# Editing an antibody Fv against Pseudofrankia acylphosphatase

The target is an acylphosphatase from Pseudofrankia, possibly a single domain of the protein. The site spans two helices, a loop and a neighbouring strand.

Target sequence: MTATVFGMVQGVGFRDYVRTKGRRLGLVGSATNRADGGVDVVAEGPADACEALLELLVTGHTPGRTDRVEHTIGDAVGGMTGFVRR

Starting Fv: VH: QVQLVQSGAEVKKPGSSVKVSCKASGGSFQYYWIGWVRQAPGQGLEWVGSVLPALGETNYARKFQGRVTITADKSSNIAYMELTSLRFEDTAVYYCARVKFVHTGPILPYANKVLDVWGQGTTVTVSS VL: QSALTQPPSASGSPGQSVTISCTGTYNDVGYGKFISWYQQHAGKVPKLMIFEVTKRPSGVPDRFSGSKSGNTASLTVSGLQAEDEADYYCSSYLQSESIFVFGGGTKLTVL

This is the structural model for those sequences.
């Protein structure tokens, strides 16, 4: 799963929220600040766990203000160990 | 093919507590929210709260905050709703339901959630 | 929490169409918000009939349709049948409070 989160999501603890929830859901991946002010989320693991994370991004009490989430679900690429922020 | 099966009817006195169980089969129990809805006799549906079993994360309607505890046991696939300090007006059928997050496109502007699978209900009667 | 307003009852003869309204606010029914409809026969559990304002789950007949205008959603039952006699509830997910809200319900009678 990849997702791009738009809104006031940089500098408000959003990436740490995503990292913490992703790890507790048993996912590997990253949350990366974008130049346009959004955050890129990459998550790999069981399909239902990725779904749960996506649900939290859209409907959870995330830090800051989320205006829109764009997402794509595809096959795992592999090679990641853990969930990091960048 | 998710199915939800609830515990049997309860008769309780005012001031006591009740704990209703909801056993899930099918699907990945730990990754979907389990919600609780009650219906007093002759009345409409009322939201109580929900849990995400994988995280133990909960949301409660304000009316029940401080009196309700919703939990899940991932190993047994059972969610629980406990309501304390029972009153006569807590007499109701209590349903558990799966909260389905609906996303049909790449862009998700607003929450899209429904209750697509329901348990059979548990009648809780509060009488002196 | 917000309440959704439904008429307490509605009726129609077999073969007719009946529309049940669900009126709320900008935060629960307004632009971009999603409404679901649930059917409940007497003594039975609720069943999801409509989601995303207009969509039907698999197995729900296309004589059940949904629409929305402003802060009012509507459920229309066309070709009314005796088995449609039930209570109908509209619902929305109120994201700011992370809760579902329900209408008070409409008892549909088939004459």
């Amino acid at each position: 799963m990849t997702a791009t989160v738009f809104g006031m999501v940089q500098g408000v603890g959003f990436r740490d929220y995503v990292r913490t929830k992703g790890r507790r859901l048993g996912l590997v991946g990253s949350a990366t600040n974008r130049a346009d002010g959004g955050v890129d989320v990459v998550a790999e693991g069981p399909a239902d766990a990725c779904e749960a994370l996506l649900e939290l991004l859209v409907t959870g009490h995330t830090p800051g203000r989320t205006d829109r989430v764009e997402h794509t679900i595809g096959d795992a690429v592999g090679g990641m160990t853990g969930f990091v922020r960048r | 093919q998710v199915q939800l099966v609830q515990s049997g009817a309860e008769v309780k006195k005012p001031g006591s507590s009740v704990k209703v169980s909801c056993k899930a089969s099918g699907g990945s129990f730990q990754y979907y929210w389990i919600g609780w809805v009650r219906q007093a006799p002759g009345q409409g549906l009322e939201w109580v709260g929900s849990v995400l079993p994988a995280l133990g994360e909960t949301n409660y309607a304000r009316k029940f905050q401080g009196r309700v505890t919703i939990t899940a046991d991932k190993s047994s696939n059972i969610a629980y709703m406990e309501l304390t300090s029972l009153r006569f007006e807590d007499t109701a059928v209590y349903y558990c339901a799966r909260v389905k997050f609906v996303h049909t496109g790449p862009i998700l502007p607003y929450a899209n959630k429904v209750l697509d699978v329901w348990g059979q209900g548990t009648t809780v009667t509060v009488s002196s | 929490q917000s309440a959704l307003t439904q008429p307490p009852s509605a009726s129609g003869s077999p073969g007719q169409s009946v529309t049940i309204s669900c009126t709320g606010t900008y935060n629960d029914v307004g632009y971009g918000k999603f409404i679901s409809w649930y059917q409940q026969h007497a003594g039975k559990v609720p069943k999801l009939m409509i989601f995303e304002v207009t969509k039907r789950p698999s197995g729900v007949p296309d004589r059940f349709s949904g629409s929305k205008s402003g802060n009012t959603a509507s459920l229309t039952v066309s070709g009314l049948q005796a088995e449609d006699e039930a209570d109908y509830y509209c619902s929305s997910y109120l994201q700011s409070e992370s809760i579902f809200v329900f209408g008070g319900g409409t008892k549909l009678t088939v004459l």

Every structure and binding effect described here is computed, not measured. Numbering runs sequentially along each chain. Binder residues are marked VH or VL, and unmarked residues belong to the target.

At the start, CDR-H3 lies against the helix bearing L54, E55 and V58, and forms backbone hydrogen bonds with the strand at V69 and H71. CDR-H1 reaches L25, D48 and A49, CDR-H2 meets K21, R24 and L25, and CDR-L3 touches V58 and H61. Each trial is compared with the reference, the best design so far.

## Trial 1: VH F101→R

VH F101, in CDR-H3, rests against L54, E55, V58 and T59. In the model, arginine here seems unfavorable to binding, so the reference stands.

Arginine forms salt bridges with E51 and E55 but gives up L54, V58 and T59, while VH H103 loses its L54 contact and its hydrogen bond to H71. The charge pairs probably cannot repay the lost nonpolar packing.

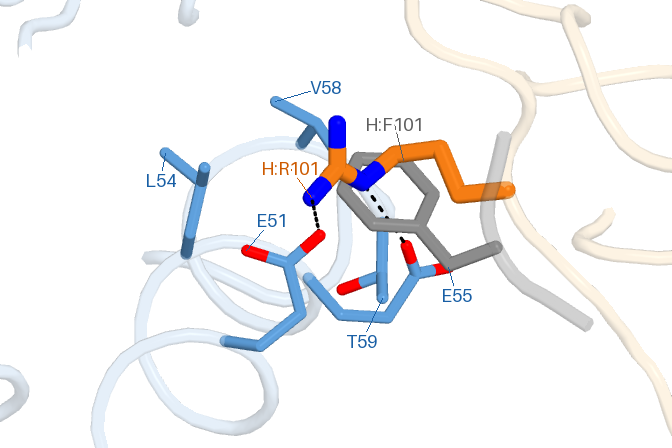
VH F101→R, with the old side chain gray, the new one orange, and target E51, L54, E55, V58 and T59 blue. Throughout, dashed lines are the polar contacts of just the one model drawn; some don't hold up in repeat predictions, and the text doesn't count them.

## Trial 2: VH L108→I

VH L108, in CDR-H3, touches L54, V58 and H71 and pairs its backbone with V69. The predicted outcome is a gain of affinity, and the edit enters the reference.

Isoleucine has the same partners, so the contacts do not explain the gain. Its β-branched side chain may favor the extended backbone that strand pairing needs.

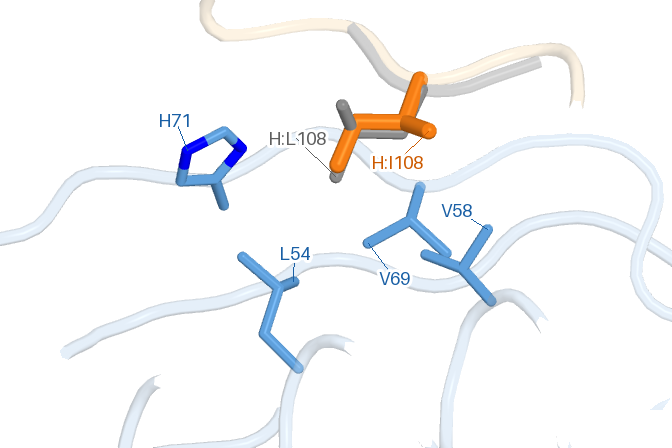
VH L108→I beside target L54, V58, V69 and H71.

## Trial 3: VH W33→E and VH P109→H

VH W33, in CDR-H1, only grazes E55 and L56, as VH P109, in CDR-H3, does D67 and R68. Predicted affinity for the double variant stays about the same, and neither edit is kept.

Histidine lies against R68, while glutamate sits near the like-charged E55. New polar contacts form elsewhere, including a salt bridge from VH E57 to R24. Gains and costs may cancel, or both edits may matter little.

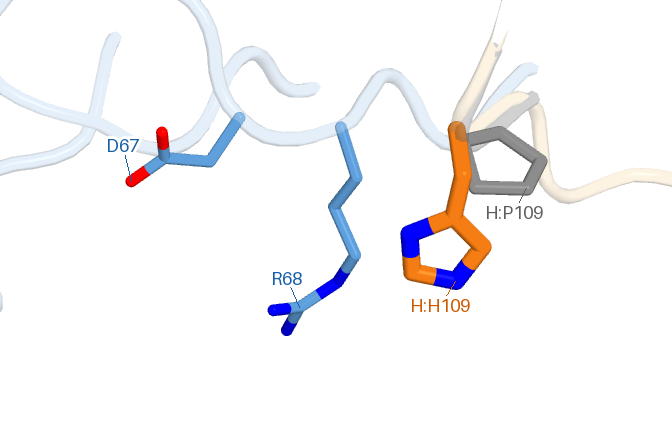
VH P109→H beside target D67 and R68.

## Trial 4: VH F101→L

In the reference, VH F101 covers L54, E55 and V58. Leucine is predicted to make the Fv a poorer binder, so phenylalanine stays.

Leucine reaches the same three residues, though VH Y31 loses contact with A52. Hydrophobicity alone appears insufficient, and the flat ring may cover this helix face more fully.

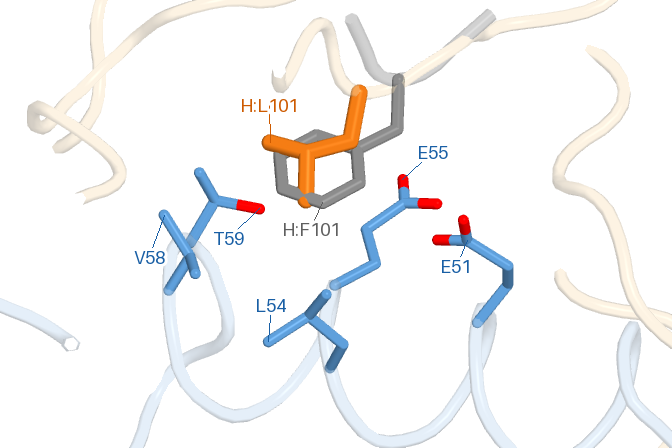
VH F101→L with target E51, L54, E55, V58 and T59.

## Trial 5: VH L55→H

VH L55, in CDR-H2, leans on R24 and L25. Modelled in the reference, histidine seems strongly unfavorable to binding and is dropped.

It keeps both contacts and shows a backbone hydrogen bond to R24, so the large loss is not evident from its partners. A polar ring may suit L25 and the aliphatic stem of R24 poorly.

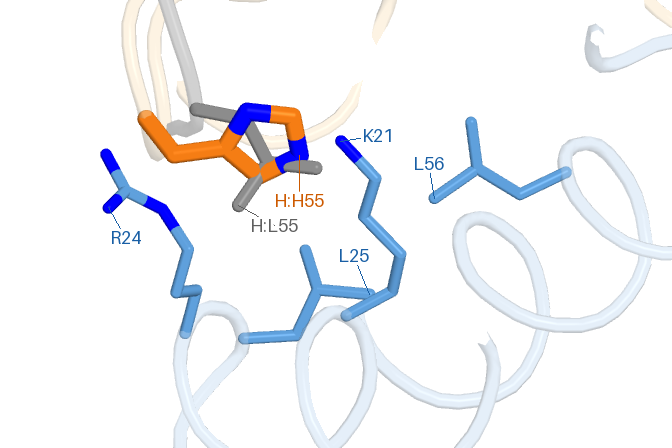
VH L55→H with target K21, R24, L25 and L56.

## Trial 6: VH P106→V and VH I107→W

In CDR-H3, the backbone of VH P106 hydrogen-bonds with H71, and VH I107 touches E70. The prediction for the pair is a loss of affinity, leaving the reference unchanged.

Valine preserves the backbone pairing with H71 but loses proline's additional bond to it. Tryptophan spans R68 and E70, and VH Y31 loses A52. Either lost proline rigidity or added bulk could be responsible.

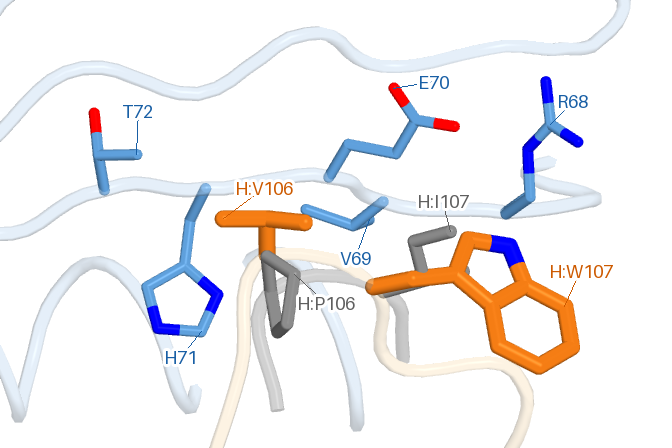
VH P106→V and VH I107→W along target R68, V69, E70, H71 and T72.

## Trial 7: VH L55→Y

Tyrosine replaces VH L55, which contacts R24 and L25. Predicted affinity for this variant falls sharply, and leucine remains.

Tyrosine retains those contacts and adds K21 and a backbone hydrogen bond to R24. Taken with histidine, this suggests that a rigid ring with a polar group fits poorly here, even when it touches more of the target.

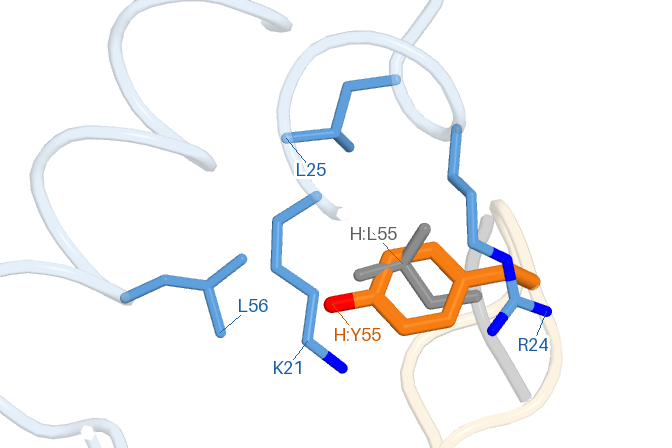
VH L55→Y with target K21, R24, L25 and L56.

## Trial 8: VH L52→Y

VH L52, in CDR-H2, makes only glancing contact with L56. Relative to the reference, tyrosine gives a much poorer predicted binder and is discarded.

The ring reaches L25, while VH Y31 loses A52. The larger side chain may crowd the neighbouring loops, so light contact need not mean spare room.

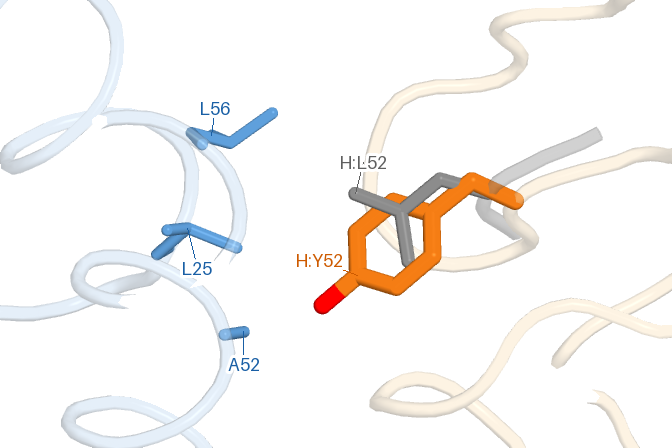
VH L52→Y near target L25, A52 and L56.

## Trial 9: VH P109→V

VH P109 just brushes D67 and R68. Valine seems favorable to binding in the model and joins the reference.

Both the valine and VH I107 now rest against R68. Removing the proline ring may let the loop settle against the strand, where arginine's long stem offers a packing surface.

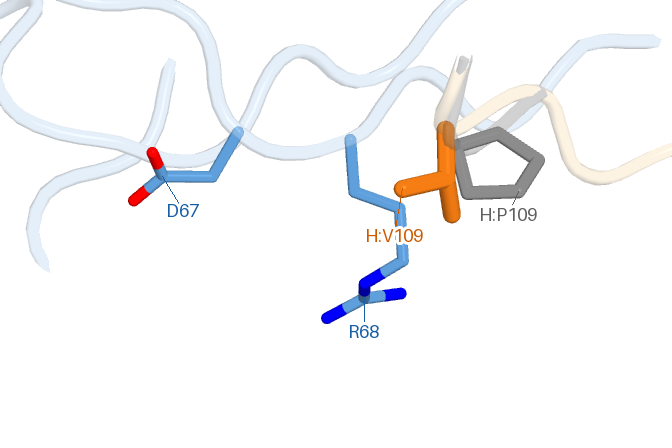
VH P109→V beside target D67 and R68.

## Trial 10: VH I108→F

VH I108 contacts L54, V58 and H71 and pairs with the V69 backbone. The computed outcome for phenylalanine is a loss of affinity, so isoleucine stays.

These contacts survive, but VH H103 no longer packs against L54 or H71. The ring probably takes up space that this neighbour needs.

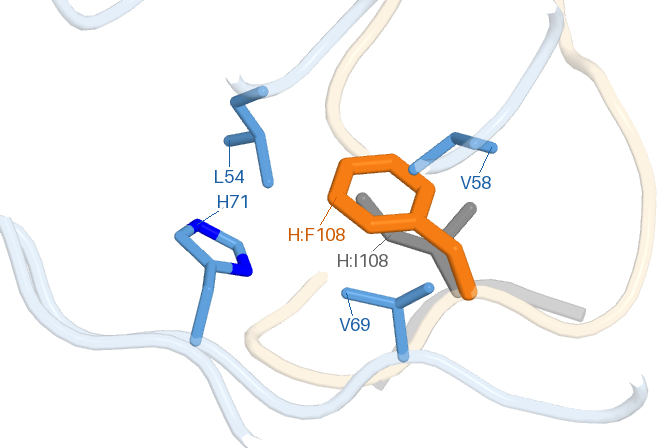
VH I108→F beside target L54, V58, V69 and H71.

## Trial 11: VH Y31→F

VH Y31, in CDR-H1, lies across L25, D48, A49 and A52. Predicted affinity for the variant is essentially unchanged, and the reference keeps tyrosine.

Phenylalanine covers the same residues, suggesting that the ring does the packing and the hydroxyl adds little.

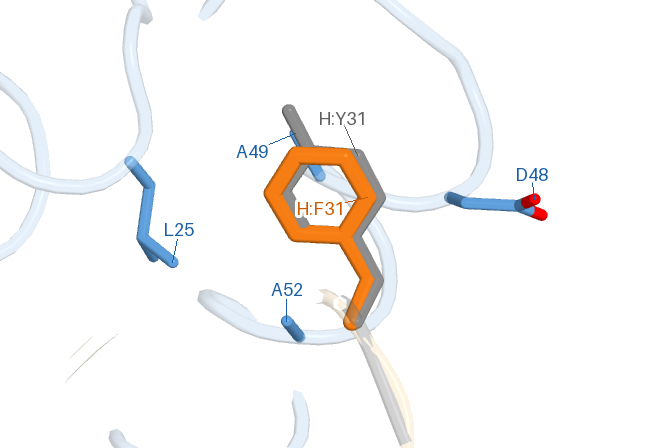
VH Y31→F with target L25, D48, A49 and A52.

## Trial 12: VH A54→G and VH F101→W

VH A54, in CDR-H2, scarcely reaches L25, while VH F101 sits on L54, E55 and V58. Together the edits are expected to make a poorer binder, and neither is kept.

Glycine makes no lasting target contact. Tryptophan keeps phenylalanine's partners, but VH H103 loses its packing against E51 and L54. Crowding by the indole is plausible, although glycine may contribute.

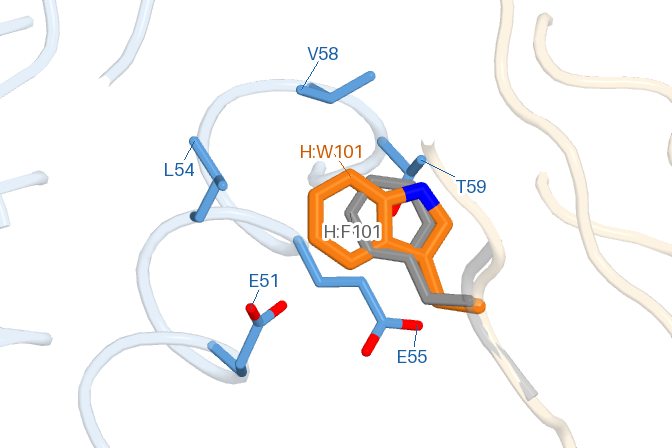
VH F101→W with target E51, L54, E55, V58 and T59.

## Trial 13: VH A54→G and VL S98→H

VH A54 grazes L25, and VL S98, in CDR-L3, hydrogen-bonds to H61. The pair seems inconsequential for predicted binding, so the reference holds.

Glycine again has no steady partner. Histidine lies against H61 and bonds to the T59 backbone, perhaps an even trade. Unless the edits offset each other, glycine is tolerated, which hints at tryptophan as the cost in trial 12.

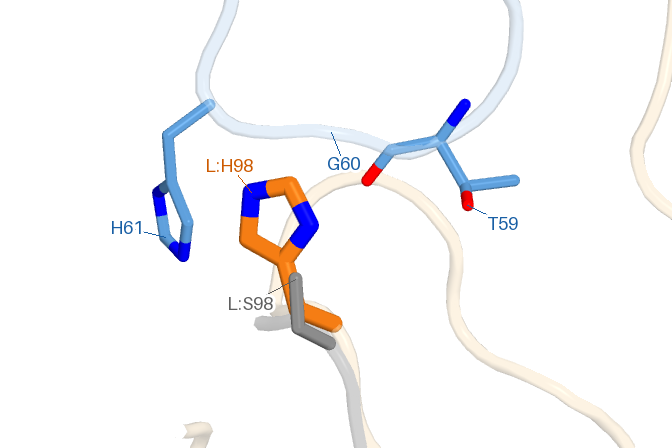
VL S98→H beside target T59, G60 and H61.

## Trial 14: VH K113→Y

VH K113, in CDR-H3, lies along E55 and T59, with a salt bridge to the first and a hydrogen bond to the second. The predicted outcome is lower affinity, and the edit is dropped.

Tyrosine hydrogen-bonds to both but loses the salt bridge and the packing against E55. A stiff ring may follow this surface less well than a flexible chain, and the role of charge is not isolated.

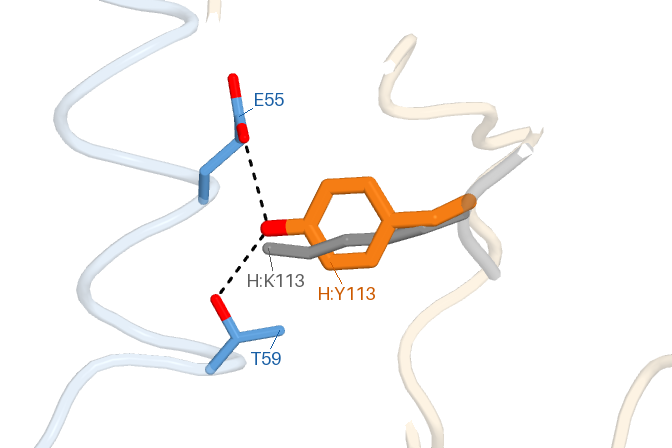
VH K113→Y beside target E55 and T59.

## Trial 15: VL S98→L

Leucine replaces VL S98, the hydrogen-bond partner of H61. The result is a roughly equivalent predicted binder, and serine stays.

Leucine exchanges the hydrogen bond for packing against T59 and H61. This position appears to accept either polar or nonpolar contact.

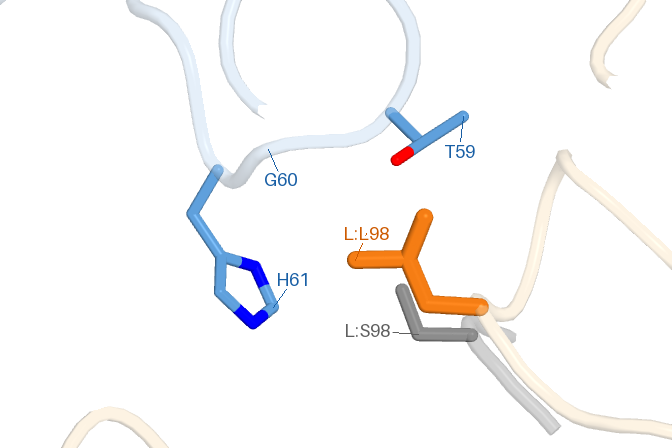
VL S98→L beside target T59, G60 and H61.

## Trial 16: VH A111→P and VH K113→E

In CDR-H3, VH A111 lightly touches V58 and T59, while VH K113 forms its salt bridge with E55 and hydrogen bond with T59. Predicted affinity for the double variant goes up, and both edits are kept.

Proline packs against V58 and T59. Glutamate still touches E55 and T59, but loses both polar bonds and brings like charge near E55. Elsewhere, VH W33 gains H61, VH L55 gains K21 and VH E57 bonds to Y17, while VH H103 stops packing against H71. Proline's packing and rigidity may outweigh the repulsion, but neither edit can be credited alone.

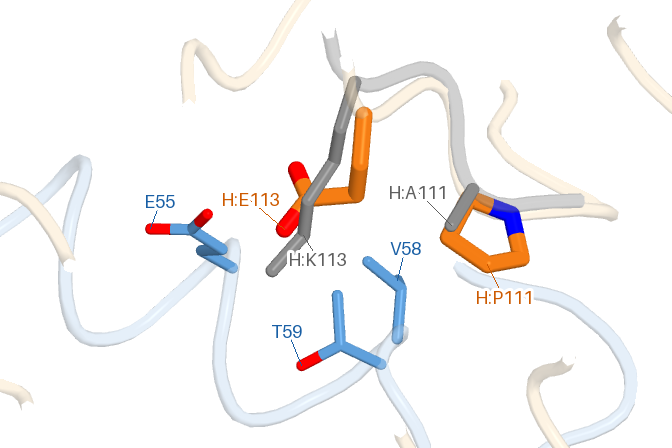
VH A111→P and VH K113→E with target E55, V58 and T59.

## The design with VH L108→I, P109→V, A111→P and K113→E

The best design carries these four CDR-H3 edits. It is predicted to bind far better than the starting Fv, and its interface is modelled with confidence.

Final Fv: VH: QVQLVQSGAEVKKPGSSVKVSCKASGGSFQYYWIGWVRQAPGQGLEWVGSVLPALGETNYARKFQGRVTITADKSSNIAYMELTSLRFEDTAVYYCARVKFVHTGPIIVYPNEVLDVWGQGTTVTVSS VL: QSALTQPPSASGSPGQSVTISCTGTYNDVGYGKFISWYQQHAGKVPKLMIFEVTKRPSGVPDRFSGSKSGNTASLTVSGLQAEDEADYYCSSYLQSESIFVFGGGTKLTVL

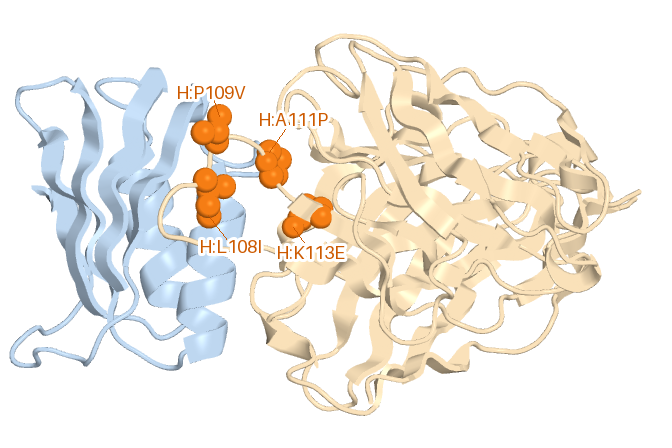
The whole final complex, with the target pale blue, the binder pale orange and side chains that differ from the start as orange spheres.

## What this target wants from a binder

The predictions favor a CDR-H3 that covers L54 and V58 with closely fitted nonpolar side chains while pairing its backbone with V69 and H71. Phenylalanine is preferred at VH 101 over arginine or leucine, and isoleucine at VH 108 over leucine or phenylalanine. Valine suits VH 109, beside R68. Proline at VH 111 and glutamate at VH 113 are supported only as a pair, and suggest that a salt bridge to E55 is dispensable.

Around L25, the predictions favor leucine at VH 52 and VH 55 and accept tyrosine or phenylalanine at VH 31. VL 98 appears tolerant.

The largest predicted losses come from tyrosine at VH 52 and histidine or tyrosine at VH 55. Also disfavored are tyrosine at VH 113, the VH P106→V and VH I107→W pair, and edits that pull VH H103 off L54. Overall, the predictions appear to reward fit more than added bulk or extra charge pairs.